The target was an anti-sigma factor antagonist.

Target sequence: MSFNTEERYNCVIIEFKGNVMGGPDAIELNTTLHELIDSGKKNVVVDLARVKFMNSSGLGMLIGGLTTMRNAGGDLRIANAADKIESLLIITKLITVFEHFRSLDEAVASFEKQ

Starting minibinder sequence: NNGRSEEEVKLLRLKYVRVMLEQLRKVERKVLPDEEAAEEKLERYEEKRDRFIRREMRAVDEYIRKRLISEEELMRIARRIYEEFAREV

Predicted starting complex, target first:
Amino acid sequence: MSFNTEERYNCVIIEFKGNVMGGPDAIELNTTLHELIDSGKKNVVVDLARVKFMNSSGLGMLIGGLTTMRNAGGDLRIANAADKIESLLIITKLITVFEHFRSLDEAVASFEKQ
Amino acid sequence: NNGRSEEEVKLLRLKYVRVMLEQLRKVERKVLPDEEAAEEKLERYEEKRDRFIRREMRAVDEYIRKRLISEEELMRIARRIYEEFAREV
């Protein structure tokens, strides 16, 4: 799995490509998030539009990212989760922890009220 | 004692979920050794995982809310998930 970053007005979009499985990708994501924080960018949208599968390590990676961004005074929000991934968030009660949106545009707009 | 506040419940539940996911990862490595697993096998695994998660979360949530379980006891339950889930897959 890989991810791209794209800066928008009030946040950085992290687009995951392929299945979200954790492992080495968790280290790379953590490094990227800390670099963003160091540059003053504390708001992140994770775009899951191209993700069909997420294992337990991948979900743990997202929780770690959320914690990192919230500790820095920002947030990590989720866009475009497929039904299976949204169901996983619901059964783990993580739906109450993450802010999630049906579209990337809605997620990006959610940071404009800060 | 009364129960736990919503903030304490959310915090403890998140700690439990993090450990649970780590334990489930250990099972996943044994039954899904890489990303090349056939889609059918992934779906069957996901069904079992999600059923297990749903059962575990239902079982612990009330205990967390009502302060019927300490953080230490909760983490001990979470650390046993590998053994419990491995029997189901």
């Amino acid at each position: 799995m890989s991810f791209n970053t794209e800066e928008r007005y009030n946040c950085v979009i992290i687009e995951f490509k392929g299945n979200v499985m954790g492992g080495p990708d968790a280290i790379e994501l953590n490094t990227t998030l800390h670099e963003l924080i160091d540059s003053g960018k504390k708001n992140v949208v994770v775009d899951l539009a191209r993700v069909k599968f997420m294992n337990s390590s991948g979900l743990g990676m997202l929780i770690g990212g959320l914690t990192t961004m919230r500790n820095a005074g920002g947030d990590l929000r989720i866009a475009n989760a497929a039904d299976k991934i949204e169901s996983l968030l619901i059964i783990t009660k993580l739906i109450t922890v993450f802010e999630h949106f049906r579209s990337l545009d809605e997620a990006v707009a959610s940071f404009e009220k800060q | 004692n009364n129960g736990r506040s919503e903030e304490e419940v959310k915090l403890l539940r998140l700690k439990y979920v993090r450990v649970m996911l780590e334990q489930l990862r250990k099972v996943e490595r044994k039954v899904l050794p890489d990303e090349e697993a056939a889609e059918e096998k992934l779906e069957r695994y996901e069904e079992k995982r999600d059923r297990f998660i749903r059962r575990e979360m239902r079982a612990v949530d009330e205990y967390i809310r009502k302060r019927l379980i300490s953080e230490e006891e909760l983490m001990r339950i979470a650390r046993r998930i590998y053994e419990e889930f491995a029997r189901e897959v």

All structures and effects described here were computed, and none was measured.

The first trial made the substitution L21K in the binder's first helix, where leucine rested against target S56 and L59. It was predicted to destabilize the complex greatly. Lysine yielded no reliable binding arrangement, probably because it brought a charge into a largely nonpolar site.

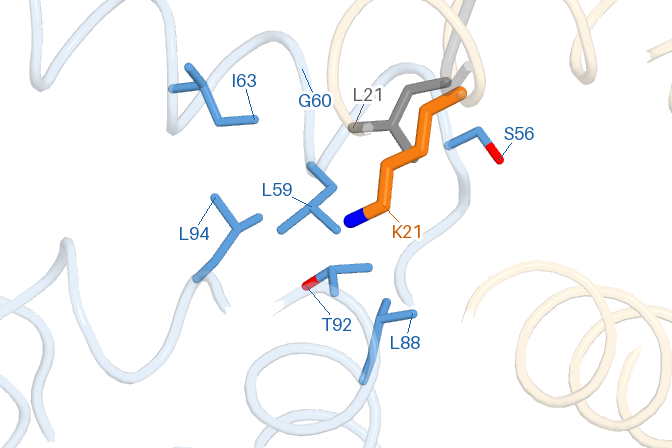
L21K is overlaid on the earlier design's pose, with the old side chain gray, the new one orange and target residues, including S56, L59 and I63, blue. The close-ups each come from a single predicted structure, whose polar contacts are dashed; some don't hold up in repeat predictions, and the text doesn't count them.

L24T, also made in the starting design, replaced a first-helix leucine that only grazed target S56. A large destabilization was predicted, and the binder could not be placed with confidence. So slight a contact did not explain the loss, although threonine may have supported the helix less well.

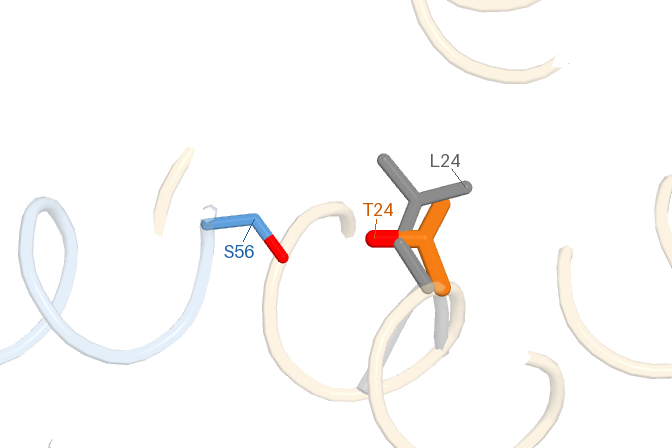
L24T is shown beside target S56.

In the second helix, I53T altered an isoleucine lying against target I91 and T92. The complex was predicted to be less stable. Threonine kept the contact with I91 but lost T92, suggesting that a smaller, more polar side chain covered this patch less fully.

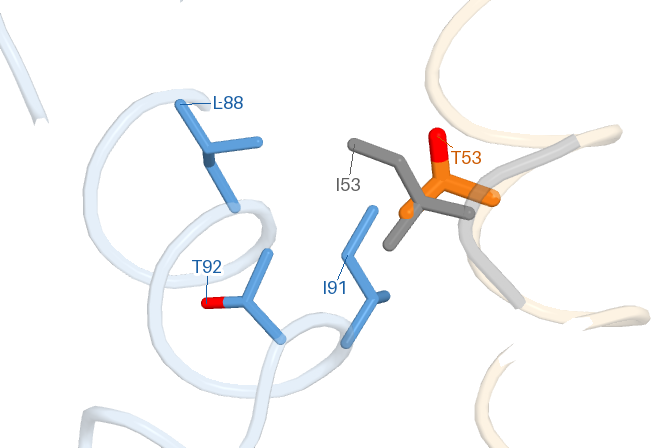
I53T is shown with target L88, I91 and T92.

R49M removed a second-helix arginine that hydrogen-bonded to the backbone of target M54 and leaned on L88. This was predicted to destabilize the complex strongly. Methionine lay against target S56 instead, while binder E28 lost its packing and backbone hydrogen bond there and bonded to target N55. Removing one hydrogen-bond donor thus appeared to disturb two polar anchors.

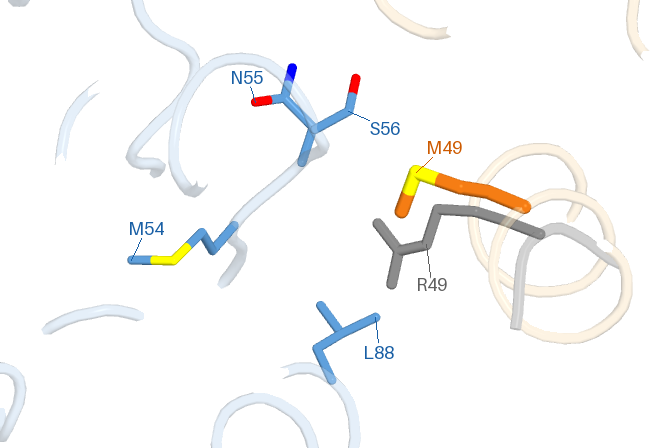
R49M is shown with target M54, N55, S56 and L88.

The next trial combined L24S, at the leucine grazing target S56, with I53M, at the isoleucine against target I91 and T92. Together they were predicted to destabilize the complex severely. No dependable arrangement emerged. The earlier threonine result made serine a plausible cause, but neither substitution was tested alone.

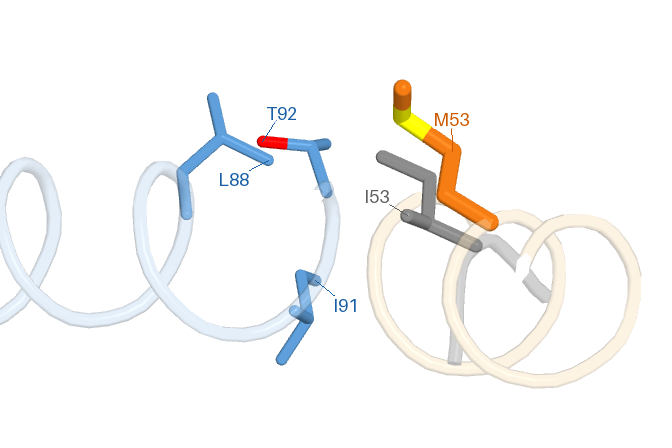
I53M is shown with target L88, I91 and T92.

L24I exchanged the leucine near target S56 for its isomer. Predicted stability fell sharply, and the binder's placement was uncertain. Since size and nonpolar character were preserved, shape probably mattered: isoleucine branches closer to the backbone than leucine does.

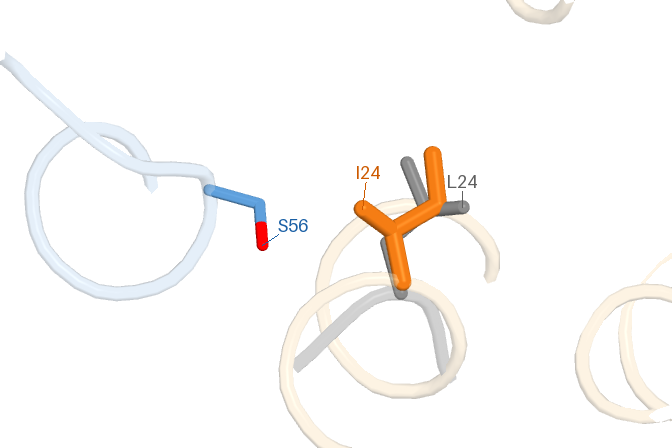
L24I is shown beside target S56.

In the loop between the binder's first two helices, E35P replaced a glutamate resting on target M21. The substitution was predicted to be strongly destabilizing. Proline scarcely reached M21, and its ring may also have constrained the loop unfavorably.

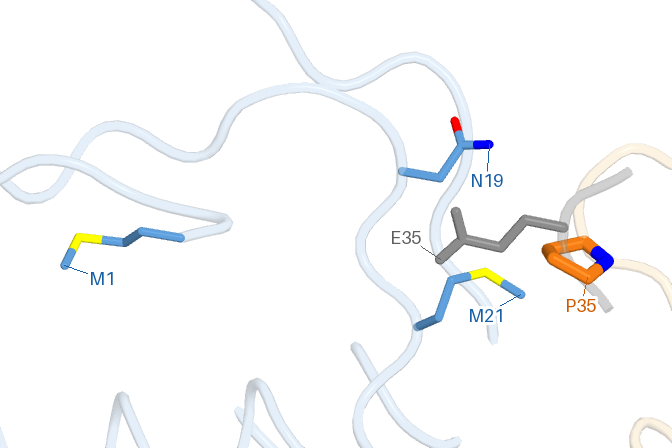
E35P is shown with target M1, N19 and M21.

L21R returned to the leucine against target S56 and L59. It was predicted to destabilize the complex greatly, leaving no trustworthy binding geometry. Arginine and lysine thus behaved alike, consistent with a site unable to accommodate a long, charged side chain.

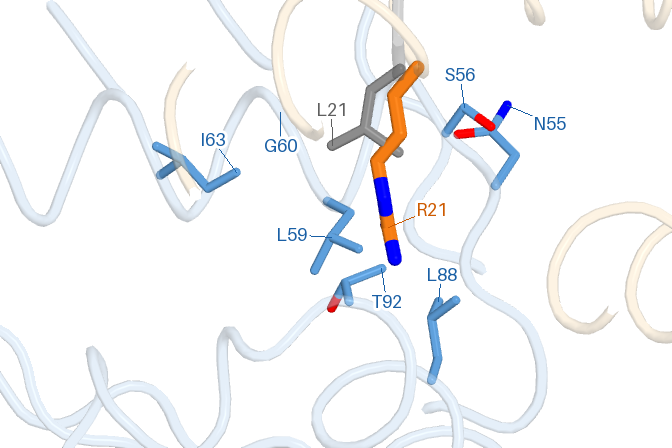
L21R is overlaid on the earlier design's pose, among target residues including S56, L59 and I63.

R25Y and R49Q together replaced a first-helix arginine touching target S57 and the arginine engaging target M54 and L88. The pair was predicted to destabilize the complex. Y25 contacted target G23 and S57, and Q49 hydrogen-bonded to target S56, while binder E28 traded all its S56 contacts for a hydrogen bond to target N55. The resemblance to R49M pointed to the loss of R49, although the two contributions could not be separated.

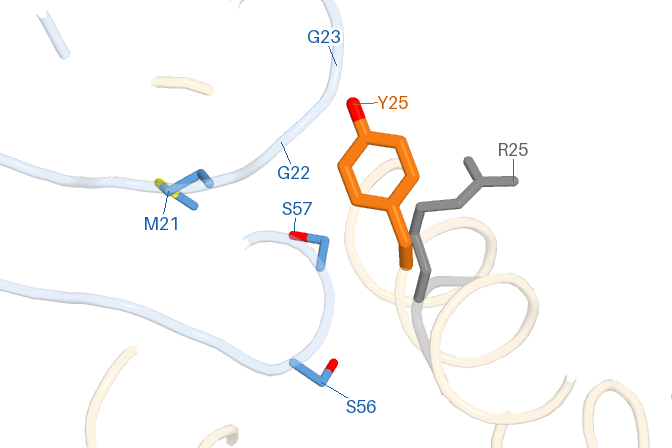
R25Y is shown with target residues including G23, S56 and S57.

L24V shortened the leucine at the edge of target S56. A large loss of stability was predicted, with no well-defined placement of the binder. Like threonine and isoleucine, valine branches near the backbone and may have fitted the helix poorly.

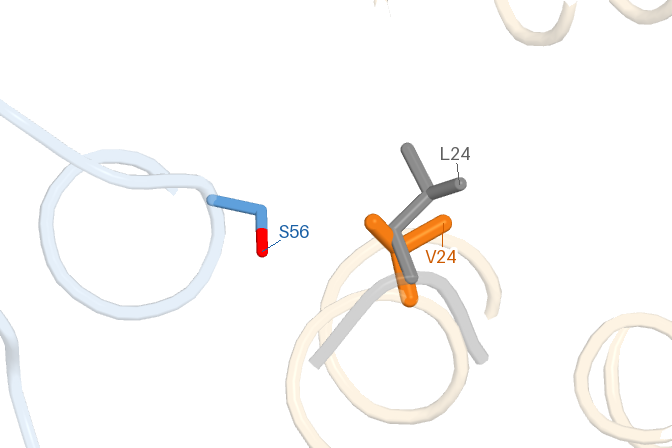
L24V is shown beside target S56.

V17A and R18I changed neighboring first-helix residues that contacted target L94 and I63, respectively. The complex was predicted to be far less stable. A17 lost L94 and only brushed target T92, whereas I18 retained I63. New contacts from binder L14 to target V97 and binder Y45 to target F53 did not compensate. Lost nonpolar packing at position 17 was a plausible cause, but R18I could also have contributed.

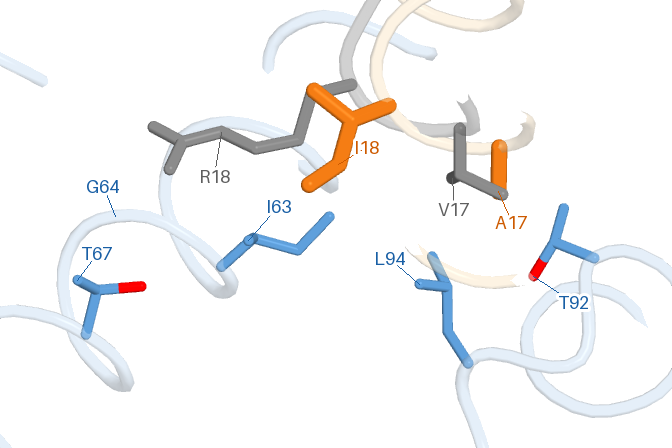
V17A and R18I are shown with target residues including I63, T92 and L94.

E39R reversed the charge of a second-helix glutamate in marginal contact with target F53. Strong destabilization was predicted, and no reliable arrangement was obtained. The original contact offered little explanation for this result.

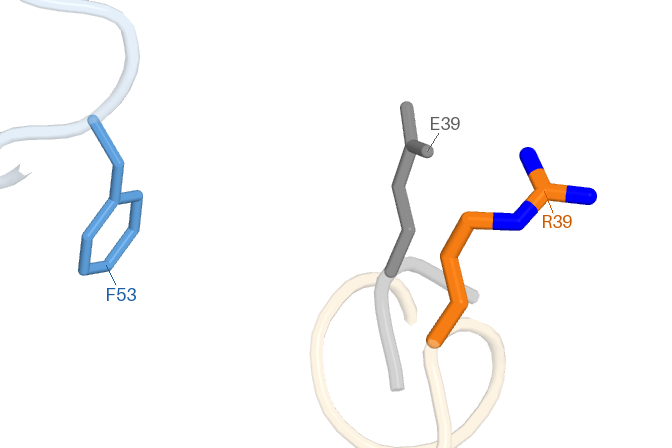
E39R is shown beside target F53.

L24N put an amide in place of the leucine bordering target S56. It was predicted to destabilize the complex severely, and the binder's position was unresolved. Asparagine resembles leucine in outline but is polar and less suited to helices, so this position may have required both leucine's shape and its chemistry.

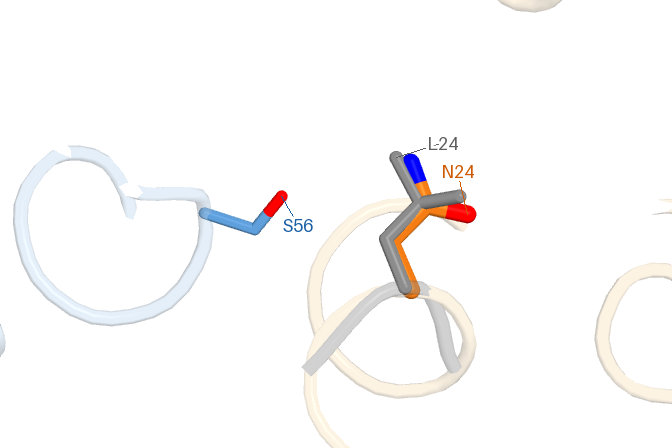
L24N is shown beside target S56.

R29E reversed the charge of a first-helix arginine that had no persistent contact with the target. The substitution was predicted to stabilize the complex and was carried forward in the best design so far. Glutamate made no lasting contact either, so any benefit was presumably indirect, perhaps through the binder's charge distribution.

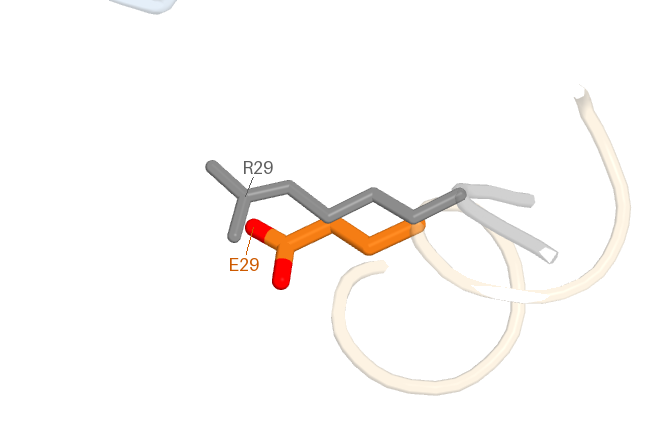
R29E is shown with no target residue close enough to be drawn.

On this background, E28T shortened a first-helix glutamate that lay against target N55 and S56 and hydrogen-bonded to both the backbone and side chain of S56. Predicted stability dropped far below that of the best design so far. The binder could not be placed reliably, probably because threonine lacked the reach and carboxylate needed for both bonds.

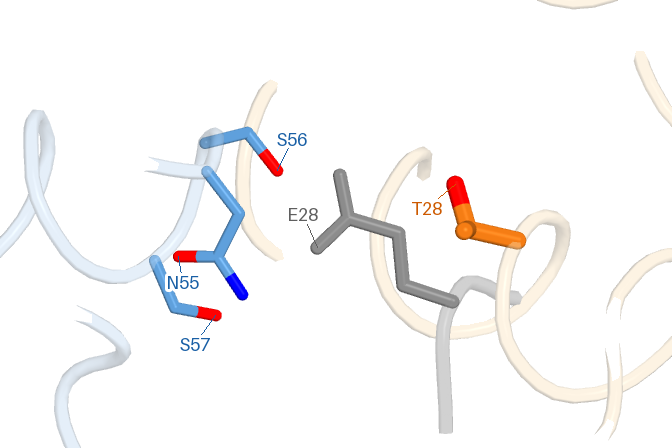
E28T is shown with target N55, S56 and S57.

R25S, at the arginine touching target S57, was paired with Y63K, at a second-helix tyrosine without sustained target contact. The combination was predicted to stabilize the complex, and both substitutions joined R29E in the best design so far. S25 still touched S57, and K63 made no lasting contact. The contacts therefore did not explain the gain, and neither substitution could be credited alone.

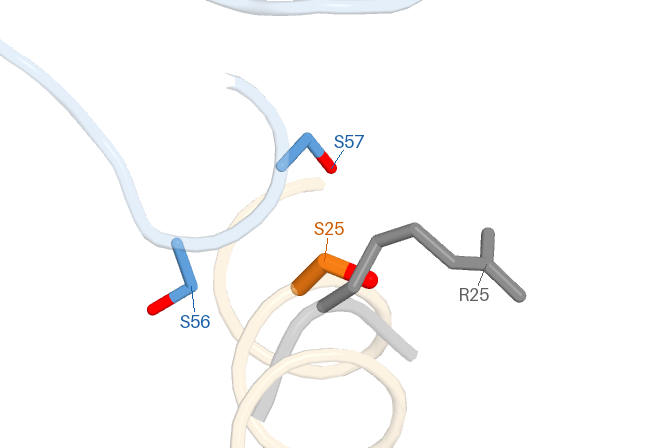
R25S is shown with target S56 and S57.

E46A trimmed a second-helix glutamate that rested on target F53 and formed a salt bridge with K84. A more stable complex was predicted, and the substitution was retained. Alanine kept the F53 contact without the salt bridge, and binder Y45 now also met F53. A small, nonpolar, helix-favoring residue may have let the helix settle better against the aromatic ring.

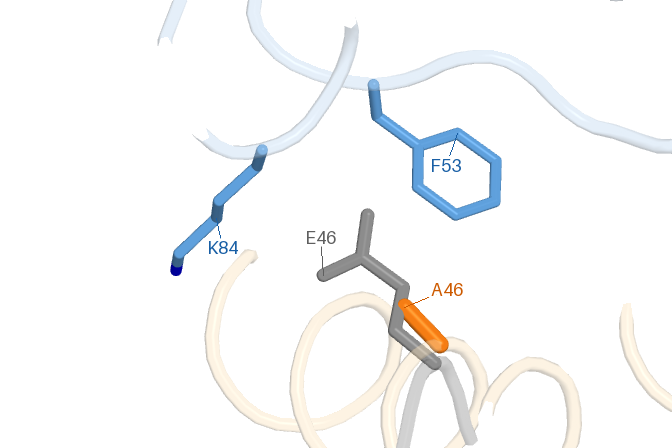
E46A is shown with target F53 and K84.

R54S replaced a second-helix arginine lying against target I91. Predicted stability was essentially unchanged, and the substitution was not kept. Serine hardly reached I91, suggesting that this contact was dispensable, perhaps because binder D50 and I53 also covered that residue.

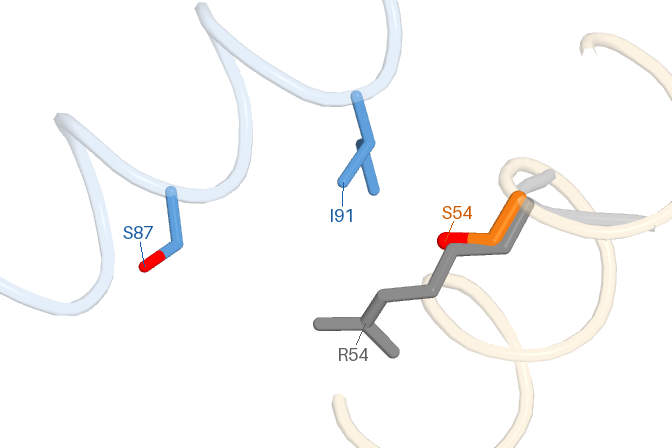
R54S is shown with target S87 and I91.

The best design overall carried R25S, R29E, E46A and Y63K, and was predicted to form a far more stable complex than the starting design, with a confidently modelled interface.

Final sequence: NNGRSEEEVKLLRLKYVRVMLEQLSKVEEKVLPDEEAAEEKLERYAEKRDRFIRREMRAVDEKIRKRLISEEELMRIARRIYEEFAREV

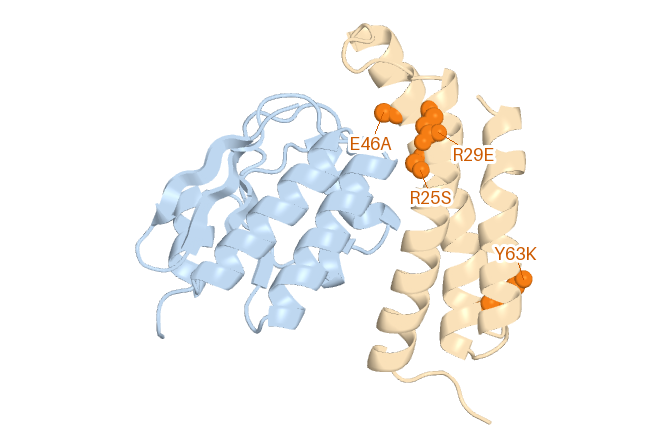
The final complex is shown with the target pale blue, the binder pale orange and the side chains that differ from the start as orange spheres.

Against this target, the predictions favored nonpolar packing combined with two polar anchors. Binder L21 met target S56 and L59, V17 met L94, and I53 met I91 and T92, although V17 was changed only alongside R18. The anchors were binder E28, bonded to target S56, and binder R49, bonded to the backbone of target M54; both appeared to need their long, hydrogen-bonding side chains. Around target F53, the predictions favored a small alanine at binder position 46, alongside L42 and Y45, while binder E43 paired with target K84 in the final model. Serine at binder position 25, together with K63, and glutamate at 29 were also favored, for less evident reasons.

The predictions disfavored a positive charge at binder positions 21 and 39, threonine at 28 and 53, proline at 35, and every tested replacement of L24. That leucine scarcely met the target, whereas the salt bridge from E46 could be given up with a predicted gain, so visible contacts alone were an incomplete guide to which side chains to preserve.